# A helical minibinder against an SCP2 domain-containing protein

The binder covered a patch of the target, an SCP2 domain-containing protein, made of helical stretches and the loop residues beside them. Leucine and phenylalanine side chains gave this surface its hydrophobic character, with serines and charged residues among and around them. The binder was a 73-residue minibinder with three helices. Each effect reported here rests on a computed assessment of a predicted interface, so neither structures nor outcomes were measured.

Target sequence: MRFGSNEYLQKVKEITNSDEKYEQMVKNEDATYTFIIEPEPEKGVKEGIVLGYSMKNGKMVDIWPGERETDFVISGSYGVWVDLVTGRMGVTSAFLQRKLRIRGEFSRILKLSKPTEYWIQLLRKIPTEFDGVYSKFNIGGES

Starting binder: MTLEEVFAEESEELIKIVDENGGNYEILDDVVYDELAQQEDPVTDPAQLRRLFRRIRRRVIRRLRRWLRRRRR

Predicted structure:
């Protein structure tokens, strides 16, 4: 399925809510998130993606395309998000190397770092097709 | 240890310090934002990250102690 499509978003919600370990890790960290995936036209990614989701009591209760007012806003280039989802880079490393920008209360970001690294690994279970030059990093659907 | 493991470990320790010293997370956030804004080079290795957290911890403890003194009668 295409990265950032409505089908992809629903699969993200399904996989997230099926994992008991993640549920326990974020049970007390209710939050809303916006992800801004910036375009790279020179690499065949003409349009960016904006999406968001809401976590409550360890469950993803909503996931949506587009921008809403949320607790956290995380932005970076399309290729950085491909690196994160495919495991080529860690979320913390991307933040510290300034490839991701984060707005929000950092005391909460500190608490969420370990759960977020775990969560990204769950997304690797989703068969995913990337755009442009990044299609060489597609995640297969044989699971 | 990886950057991710160091970050998580240092973050847990920092949260514990704040909790044990009155729970003023506003002080923590102020110090972290300021240290990140002053960081000229990207943090690329565990030793750099431990040094950054060491600076953050020192400043957080100093400000927490000052803040706690103001609360005493």
């Amino acid at each position: 399925m295409r990265f950032g499509s409505n089908e992809y978003l629903q699969k993200v919600k399904e996989i997230t809510n099926s994992d008991e370990k993640y549920e326990q890790m974020v049970k007390n960290e209710d939050a809303t998130y916006t992800f801004i995936i910036e375009p790279e036209p020179e690499k065949g990614v003409k349009e960016g993606i904006v999406l968001g989701y809401s976590m409550k009591n360890g469950k993803m209760v909503d996931i949506w395309p587009g921008e809403r007012e949320t607790d956290f806003v995380i932005s970076g280039s399309y290729g950085v998000w491909v690196d994160l989802v495919t495991g080529r880079m860690g979320v913390t490393s991307a933040f510290l190397q300034r490839k991701l920008r984060i707005r929000g209360e950092f005391s909460r970001i500190l608490k969420l770092s370990k759960p977020t690294e775990y969560w990204i690994q769950l997304l690797r279970k989703i068969p995913t097709e990337f755009d442009g030059v990044y299609s060489k990093f597609n995640i297969g659907g044989e699971s | 240890m990886t950057l991710e493991e160091v970050f998580a470990e240092e973050s847990e320790e920092l949260i514990k310090i704040v909790d044990e010293n009155g729970g003023n997370y506003e002080i923590l956030d102020d110090v972290v934002y300021d240290e990140l804004a002053q960081q000229e080079d990207p943090v690329t290795d565990p030793a750099q990250l431990r040094r950054l957290f060491r600076r953050i911890r020192r400043r957080v403890i100093r400000r927490l102690r000052r803040w706690l003194r103001r609360r005493r009668r």

Each candidate carried one swap and was compared with the running best, initially the starting binder.

## Along binder helices 1 and 2

The first candidate, L36V, shortened a leucine in binder helix 2 that lay against target F95 and F106. The prediction was a worse binder, and the starting design was kept. The variant could not be placed reliably on the target, so its contacts could not be read. Valine probably lacked the reach to cover these aromatic rings as leucine had.

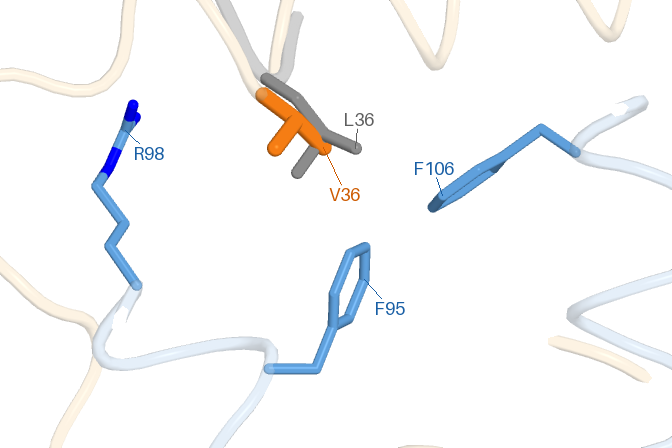
Binder swap L36V, with the old side chain in gray, the new one in orange, and target F95, R98 and F106 in blue. Throughout, dashed lines are the polar contacts of just the one model drawn; a bond that most other predictions lack is treated as absent in the text.

E4F put an aromatic ring near the start of binder helix 1. The glutamate there had touched target T92 and the like-charged E117, and had hydrogen-bonded to both the side chain and backbone of target S93. The modelled interaction lost a great deal of strength against the running best, and no dependable bound arrangement emerged. Phenylalanine cannot replace those hydrogen bonds, which were likely worth more than any relief from charge repulsion.

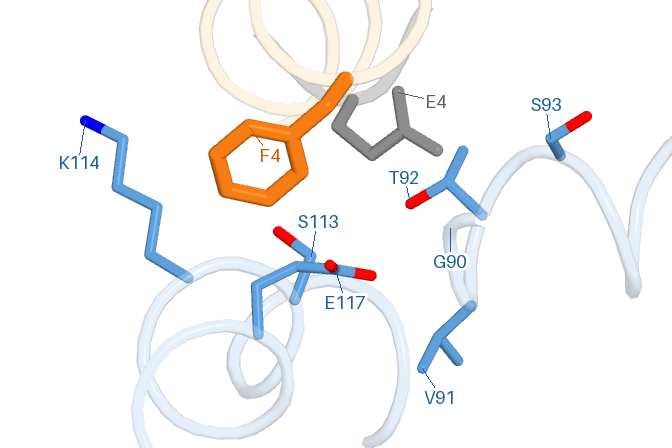
Binder swap E4F near target T92, S93, S113 and E117.

I15A trimmed a helix 1 isoleucine that rested against target K111. With this swap, much looser binding was predicted, and the binder's position became uncertain. Lysine has a long hydrocarbon stem that an isoleucine can cover. Alanine may have left that stem exposed, or weakened the packing between the binder's own helices.

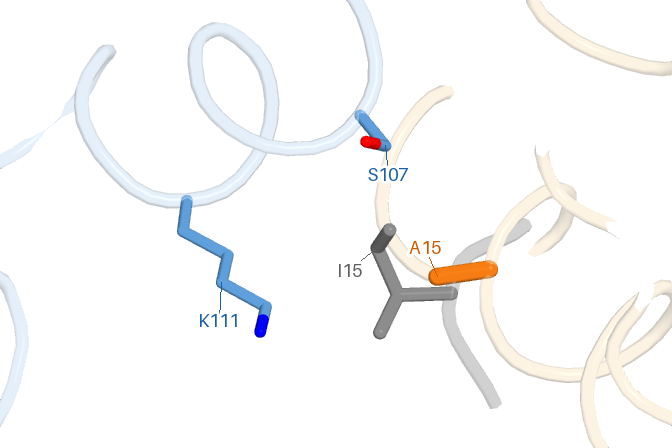
Binder swap I15A beside target S107 and K111.

## Around target L96 and S93

V43I added a carbon to a residue in the loop between binder helices 2 and 3. The valine had touched target L96 and shared a backbone-to-backbone hydrogen bond with it. Binding was computed to be tighter, and this candidate became the running best. Isoleucine kept both interactions; elsewhere, binder T44 met target Q97 and binder F7 lost contact with target L96. A larger side chain that still branched at the beta carbon plausibly filled the space better while preserving the loop's shape.

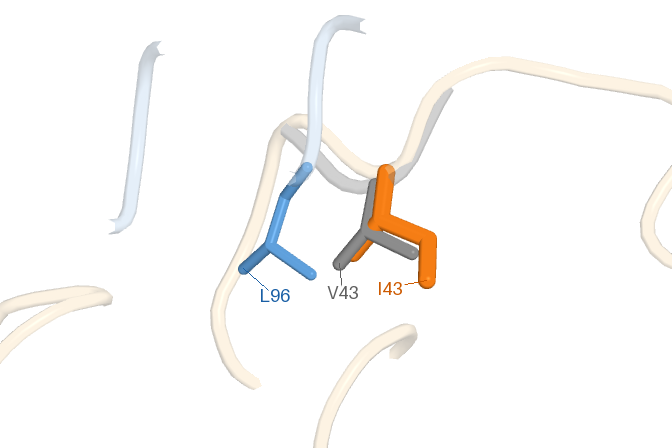
Binder swap V43I beside target L96.

E4T placed a short polar residue where the helix 1 glutamate had hydrogen-bonded to target S93 and touched T92 and E117. It hurt predicted binding badly, leaving no trustworthy placement on the target. Threonine can form hydrogen bonds, but it probably had neither the length nor the charge to engage the serine and its backbone as a carboxylate did.

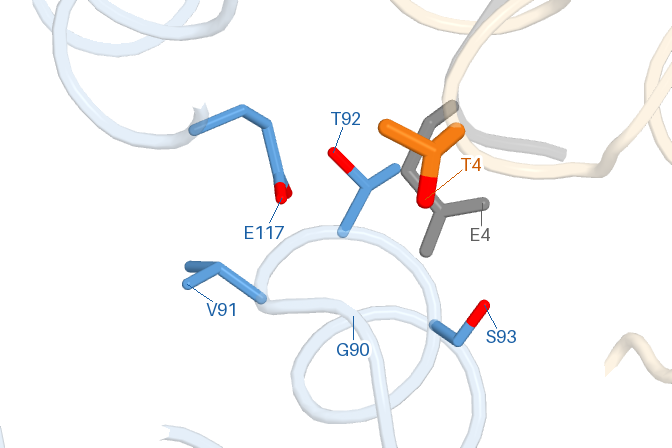
Binder swap E4T near target G90, T92, S93 and E117.

L49F enlarged the helix 3 leucine that touched target L96. The candidate was predicted to be a far worse binder. The phenylalanine still reached L96, but binder E4, A8 and L36 lost their contacts with target E117, K114 and F106, respectively. Such scattered losses suggested that the bulky ring had shifted the binder as a whole.

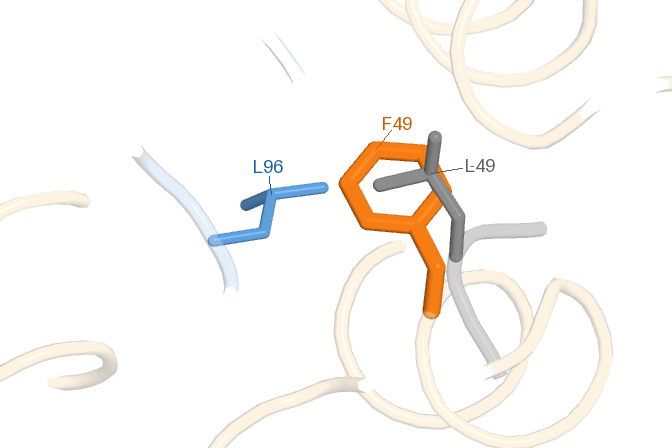
Binder swap L49F beside target L96.

## The target helix around L110 and the neighbouring surface

L28A cut back a helix 2 leucine that lay against target S107. The modelled interaction lost strength against the running best, and the alanine made no consistent contact with the target. Binder F7 regained target L96, and the backbone of binder L36 formed a hydrogen bond to target R98. However, binder L3 left target S93, while binder E4 lost its bond to the S93 backbone and its contact with E117. The leucine's bulk probably helped keep both helices seated.

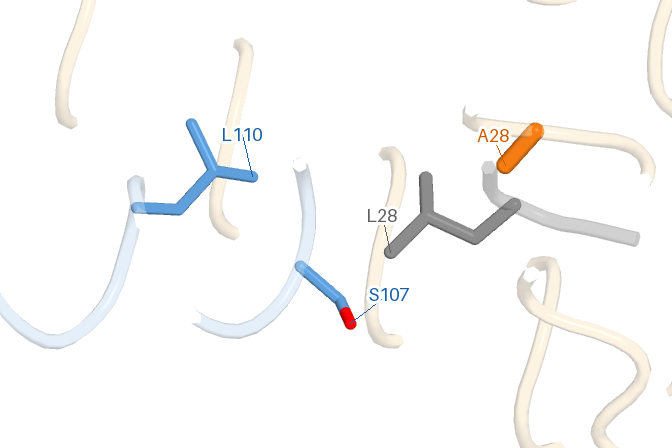
Binder swap L28A near target S107 and L110.

S11R introduced a long, positive side chain where a small helix 1 serine had touched target L110. The expected result was much looser binding. Arginine kept that contact and added a hydrogen bond to target S113, but the salt bridge from binder E12 to target K114 disappeared. So did the contacts of binder A8 with K114 and binder E4 with target E117. The arginine may have crowded or repelled the lysine, at a cost its new bond could not repay.

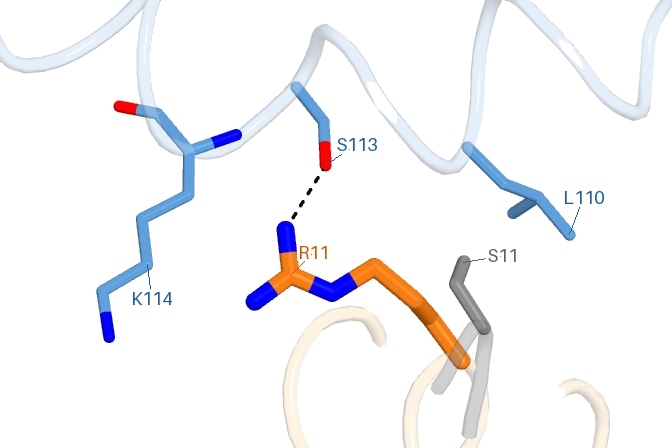
Binder swap S11R near target L110, S113 and K114.

I43L moved the branch point of the loop isoleucine, which touched target L96 and bonded to its backbone. The computation gave weaker binding, so isoleucine stayed. Leucine still touched L96, but the backbone hydrogen bond was gone. Binder F7 gained contact with L96 and binder L36 a backbone bond to target R98, while binder L3 left target S93, binder E4 lost its bond to the S93 backbone, and binder I15 left target L110. Valine and isoleucine had both supported the loop's bond to L96, which pointed to beta branching as the useful feature.

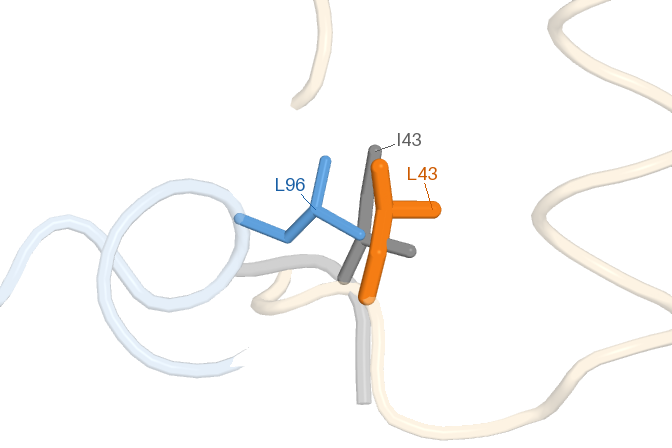
Binder swap I43L beside target L96.

E4Y set a tyrosine in place of the helix 1 glutamate that bonded to target S93 and lay against T92 and E117. This sharply reduced predicted binding, and the complex had no well-defined arrangement. With phenylalanine, threonine and tyrosine all faring poorly, neither a ring nor a hydroxyl appeared able to stand in for the carboxylate. A negative charge often suits the exposed backbone NH groups at the start of a helix, where target S93 sat.

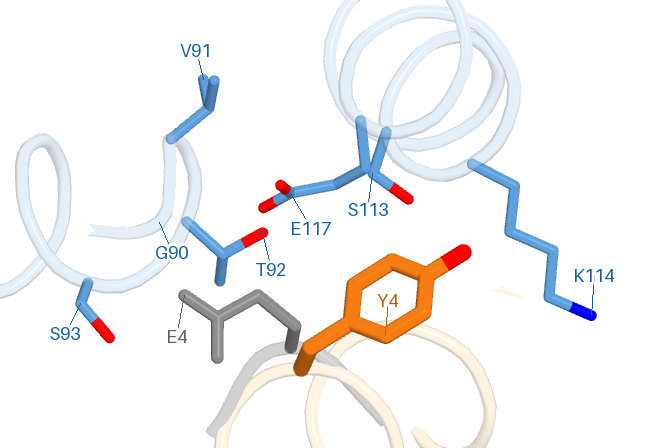
Binder swap E4Y near target T92, S93, K114 and E117.

## Binder helix 2 beside target E105 and F106

D29F replaced a helix 2 aspartate that hydrogen-bonded to the backbone of target F106 and S107, touched F106, and sat close to the negative charge of target E105. The prediction was a far worse binder, with no reliable docking position. The swap removed the charge conflict but also the hydrogen-bonding group, and the ring was probably too large for a site so close to the target's backbone.

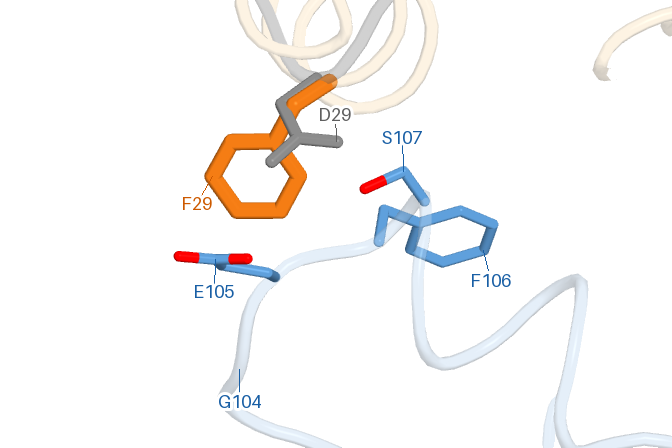
Binder swap D29F, laid onto the earlier design's pose, near target G104, E105, F106 and S107.

D29N exchanged the same aspartate, bonded to the target backbone beside E105, for a neutral amide of similar shape. The modelled interaction gained strength, and the swap joined V43I in the running best. Asparagine touched target E105 and hydrogen-bonded to E105, S107 and the S107 backbone. Binder F7, Y25 and L28 gained contacts with target L96, K111 and L110, respectively, while binder I15 left L110 and binder Y33 lost its bond to the backbone of target G104. The amide likely helped by turning a repelling neighbour into a hydrogen-bond partner.

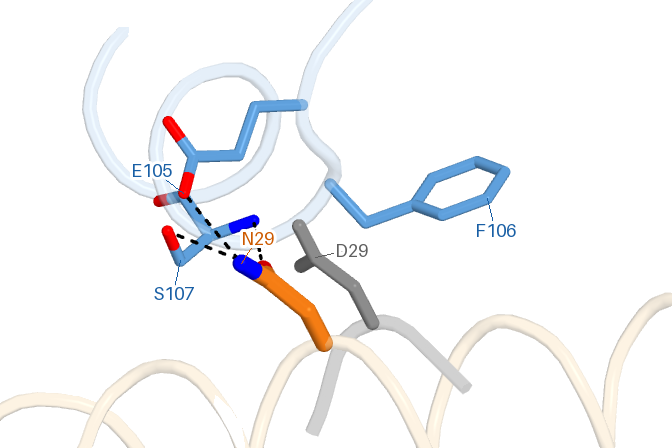
Binder swap D29N near target E105, F106 and S107.

N29V put a small hydrophobic residue in place of that asparagine and its hydrogen bonds to target E105 and S107. Much looser binding was predicted, and the variant could not be positioned with confidence. Since valine fared badly as phenylalanine had, excess bulk could not be the whole explanation. The site seemed to need a side chain capable of hydrogen bonding.

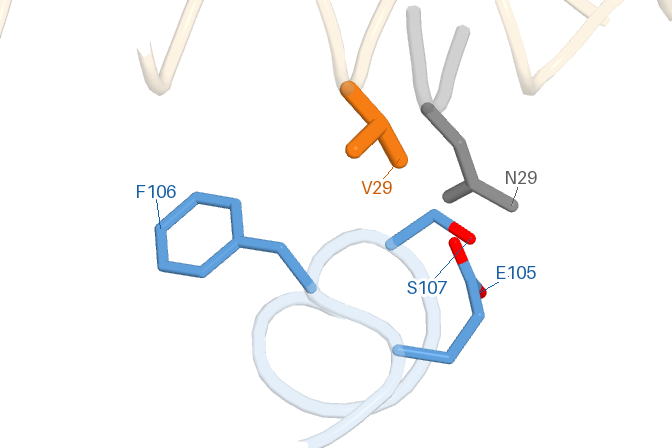
Binder swap N29V near target E105, F106 and S107.

Y33R changed a helix 2 tyrosine that by then touched only target F106. Computed binding was tighter, and the swap was carried forward with V43I and D29N. Arginine also lay against F106 and no other contact changed, so the contacts did not explain the gain. A positive charge in the neighbourhood of target E105 may have helped, although no salt bridge appeared.

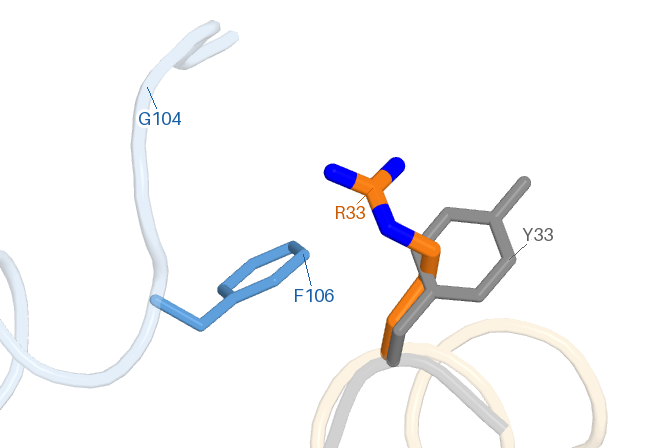
Binder swap Y33R near target G104 and F106.

## The binder loop at target R98 and the helical contact face

Q39S shortened a loop glutamine whose backbone hydrogen-bonded to target R98. The swap hurt predicted binding. Serine kept that bond and binder L3 gained contact with target L96, but the neighbouring bond from the backbone of binder E40 to R98 was lost. The glutamine may have mattered indirectly, by favoring a loop shape that presented the backbone to the arginine.

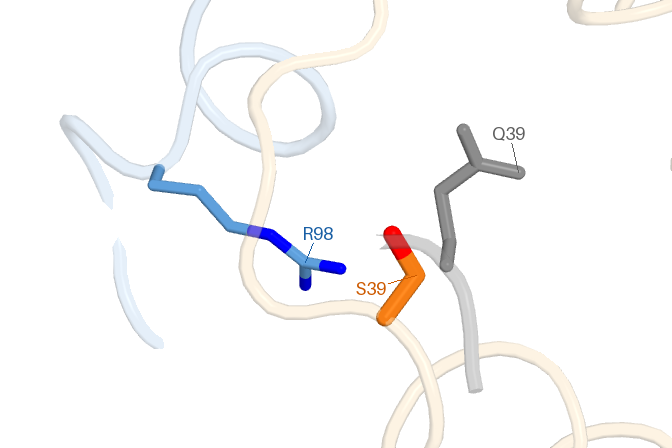
Binder swap Q39S beside target R98.

L28P placed a proline in helix 2, where the leucine now touched both target S107 and L110. This was predicted to be a far worse binder, and its placement was unresolved. Like alanine, proline gave up the leucine's reach. It also lacks the backbone NH that a helix relies on, so distortion of helix 2 could account for the larger penalty.

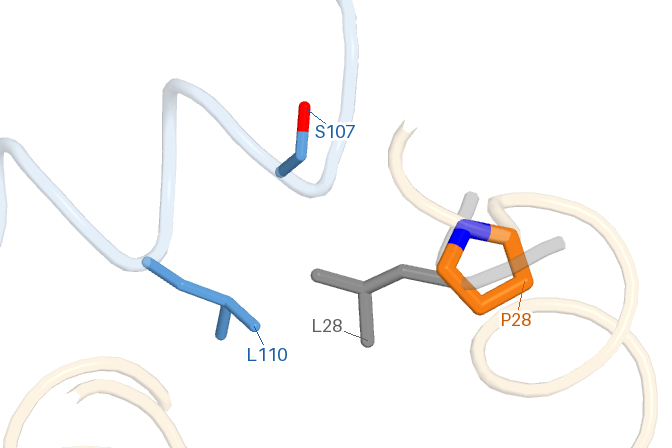
Binder swap L28P, laid onto the earlier design's pose, near target S107 and L110.

E40S removed a negative charge from a loop position whose backbone bonded to target R98. The modelled interaction had about the strength of the running best, which was retained. Serine made the same backbone bond, and the other contacts held. The glutamate's side chain apparently contributed little, despite the nearby arginine.

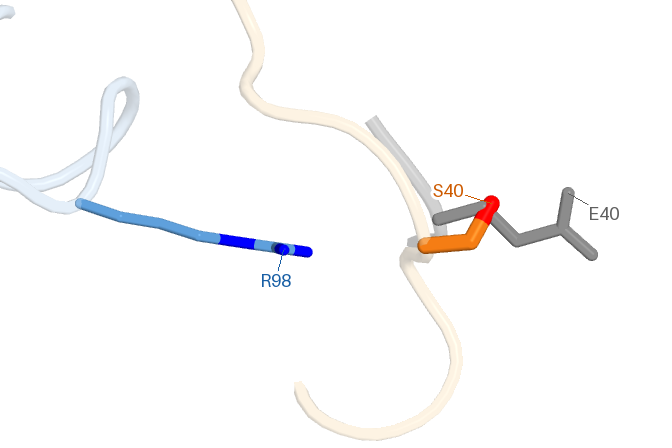
Binder swap E40S beside target R98.

A8Q lengthened a helix 1 alanine that touched target K114. Predicted binding held roughly steady, and the swap was not carried forward. Glutamine touched the same lysine without adding a hydrogen bond. There seemed to be room for the longer side chain, perhaps toward solvent, but little for it to gain.

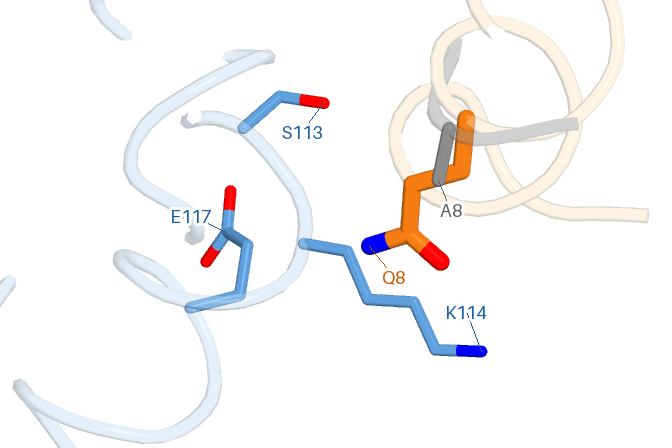
Binder swap A8Q near target S113, K114 and E117.

L3K put a positive charge near the start of helix 1, where leucine had rested against target S93. The computation gave weaker binding, so leucine stayed. Lysine kept the contact and added a hydrogen bond to S93, while binder T44 lost touch with target Q97. A small shift of the loop may have outweighed the new bond, though the contacts left the cause unclear.

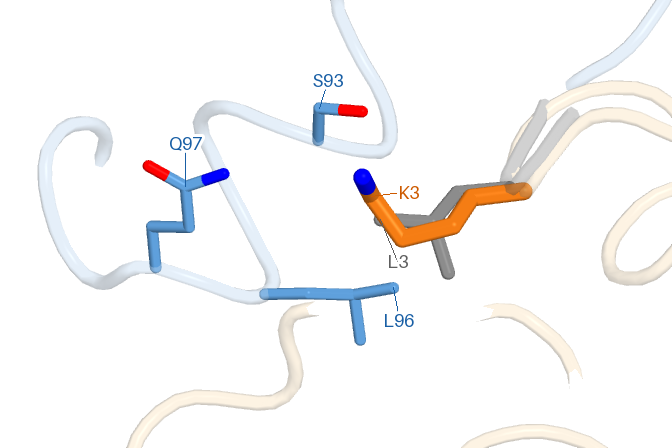
Binder swap L3K near target S93, L96 and Q97.

## The whole interface

The best design overall carried D29N, Y33R and V43I. It was predicted to bind far better than the starting binder, and its interface was modelled with confidence.

Final binder: MTLEEVFAEESEELIKIVDENGGNYEILNDVVRDELAQQEDPITDPAQLRRLFRRIRRRVIRRLRRWLRRRRR

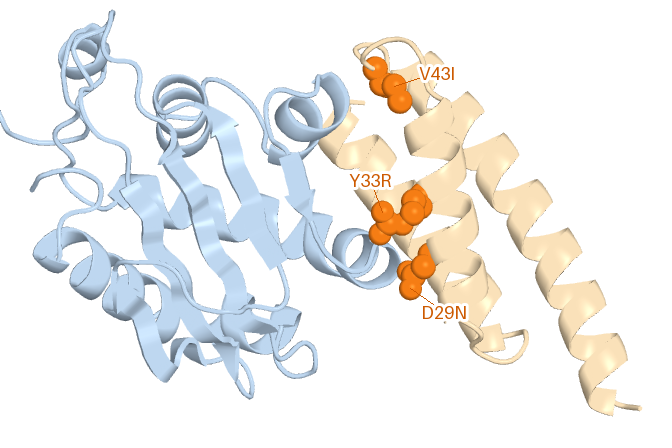
The final complex, with the target in pale blue, the binder in pale orange, and the side chains changed by D29N, Y33R and V43I as orange spheres.

The predictions favored specific polar groups at two binder positions. Position 4 did best as glutamate, bonded to target S93 and its backbone, even with target E117 nearby. Position 29 did best as asparagine, which could bond to both target E105 and S107. Removing a like charge paid off only where the replacement could keep hydrogen bonding. One helical turn further on, arginine was preferred to tyrosine at position 33, against target F106.

They also favored closely fitted aliphatic side chains on the binder: isoleucine at 15 against target K111, leucine at 28 against S107 and L110, and leucine at 36 against F95 and F106. Target L96 was best served by a beta-branched isoleucine at binder position 43 and a leucine at 49. The loop did best with its backbone bonds to target L96 and R98 intact and with glutamine at 39, whereas position 40 tolerated serine and helix position 8 tolerated glutamine.

The binder changes to avoid, by these predictions, were aromatic residues or threonine at 4, hydrophobic residues at 29, smaller side chains at 15, 28 or 36, proline at 28, leucine at 43 and phenylalanine at 49. Arginine at 11 and lysine at 3 were also disfavored: each added a local hydrogen bond while contacts were lost elsewhere, including, for arginine, the salt bridge between binder E12 and target K114.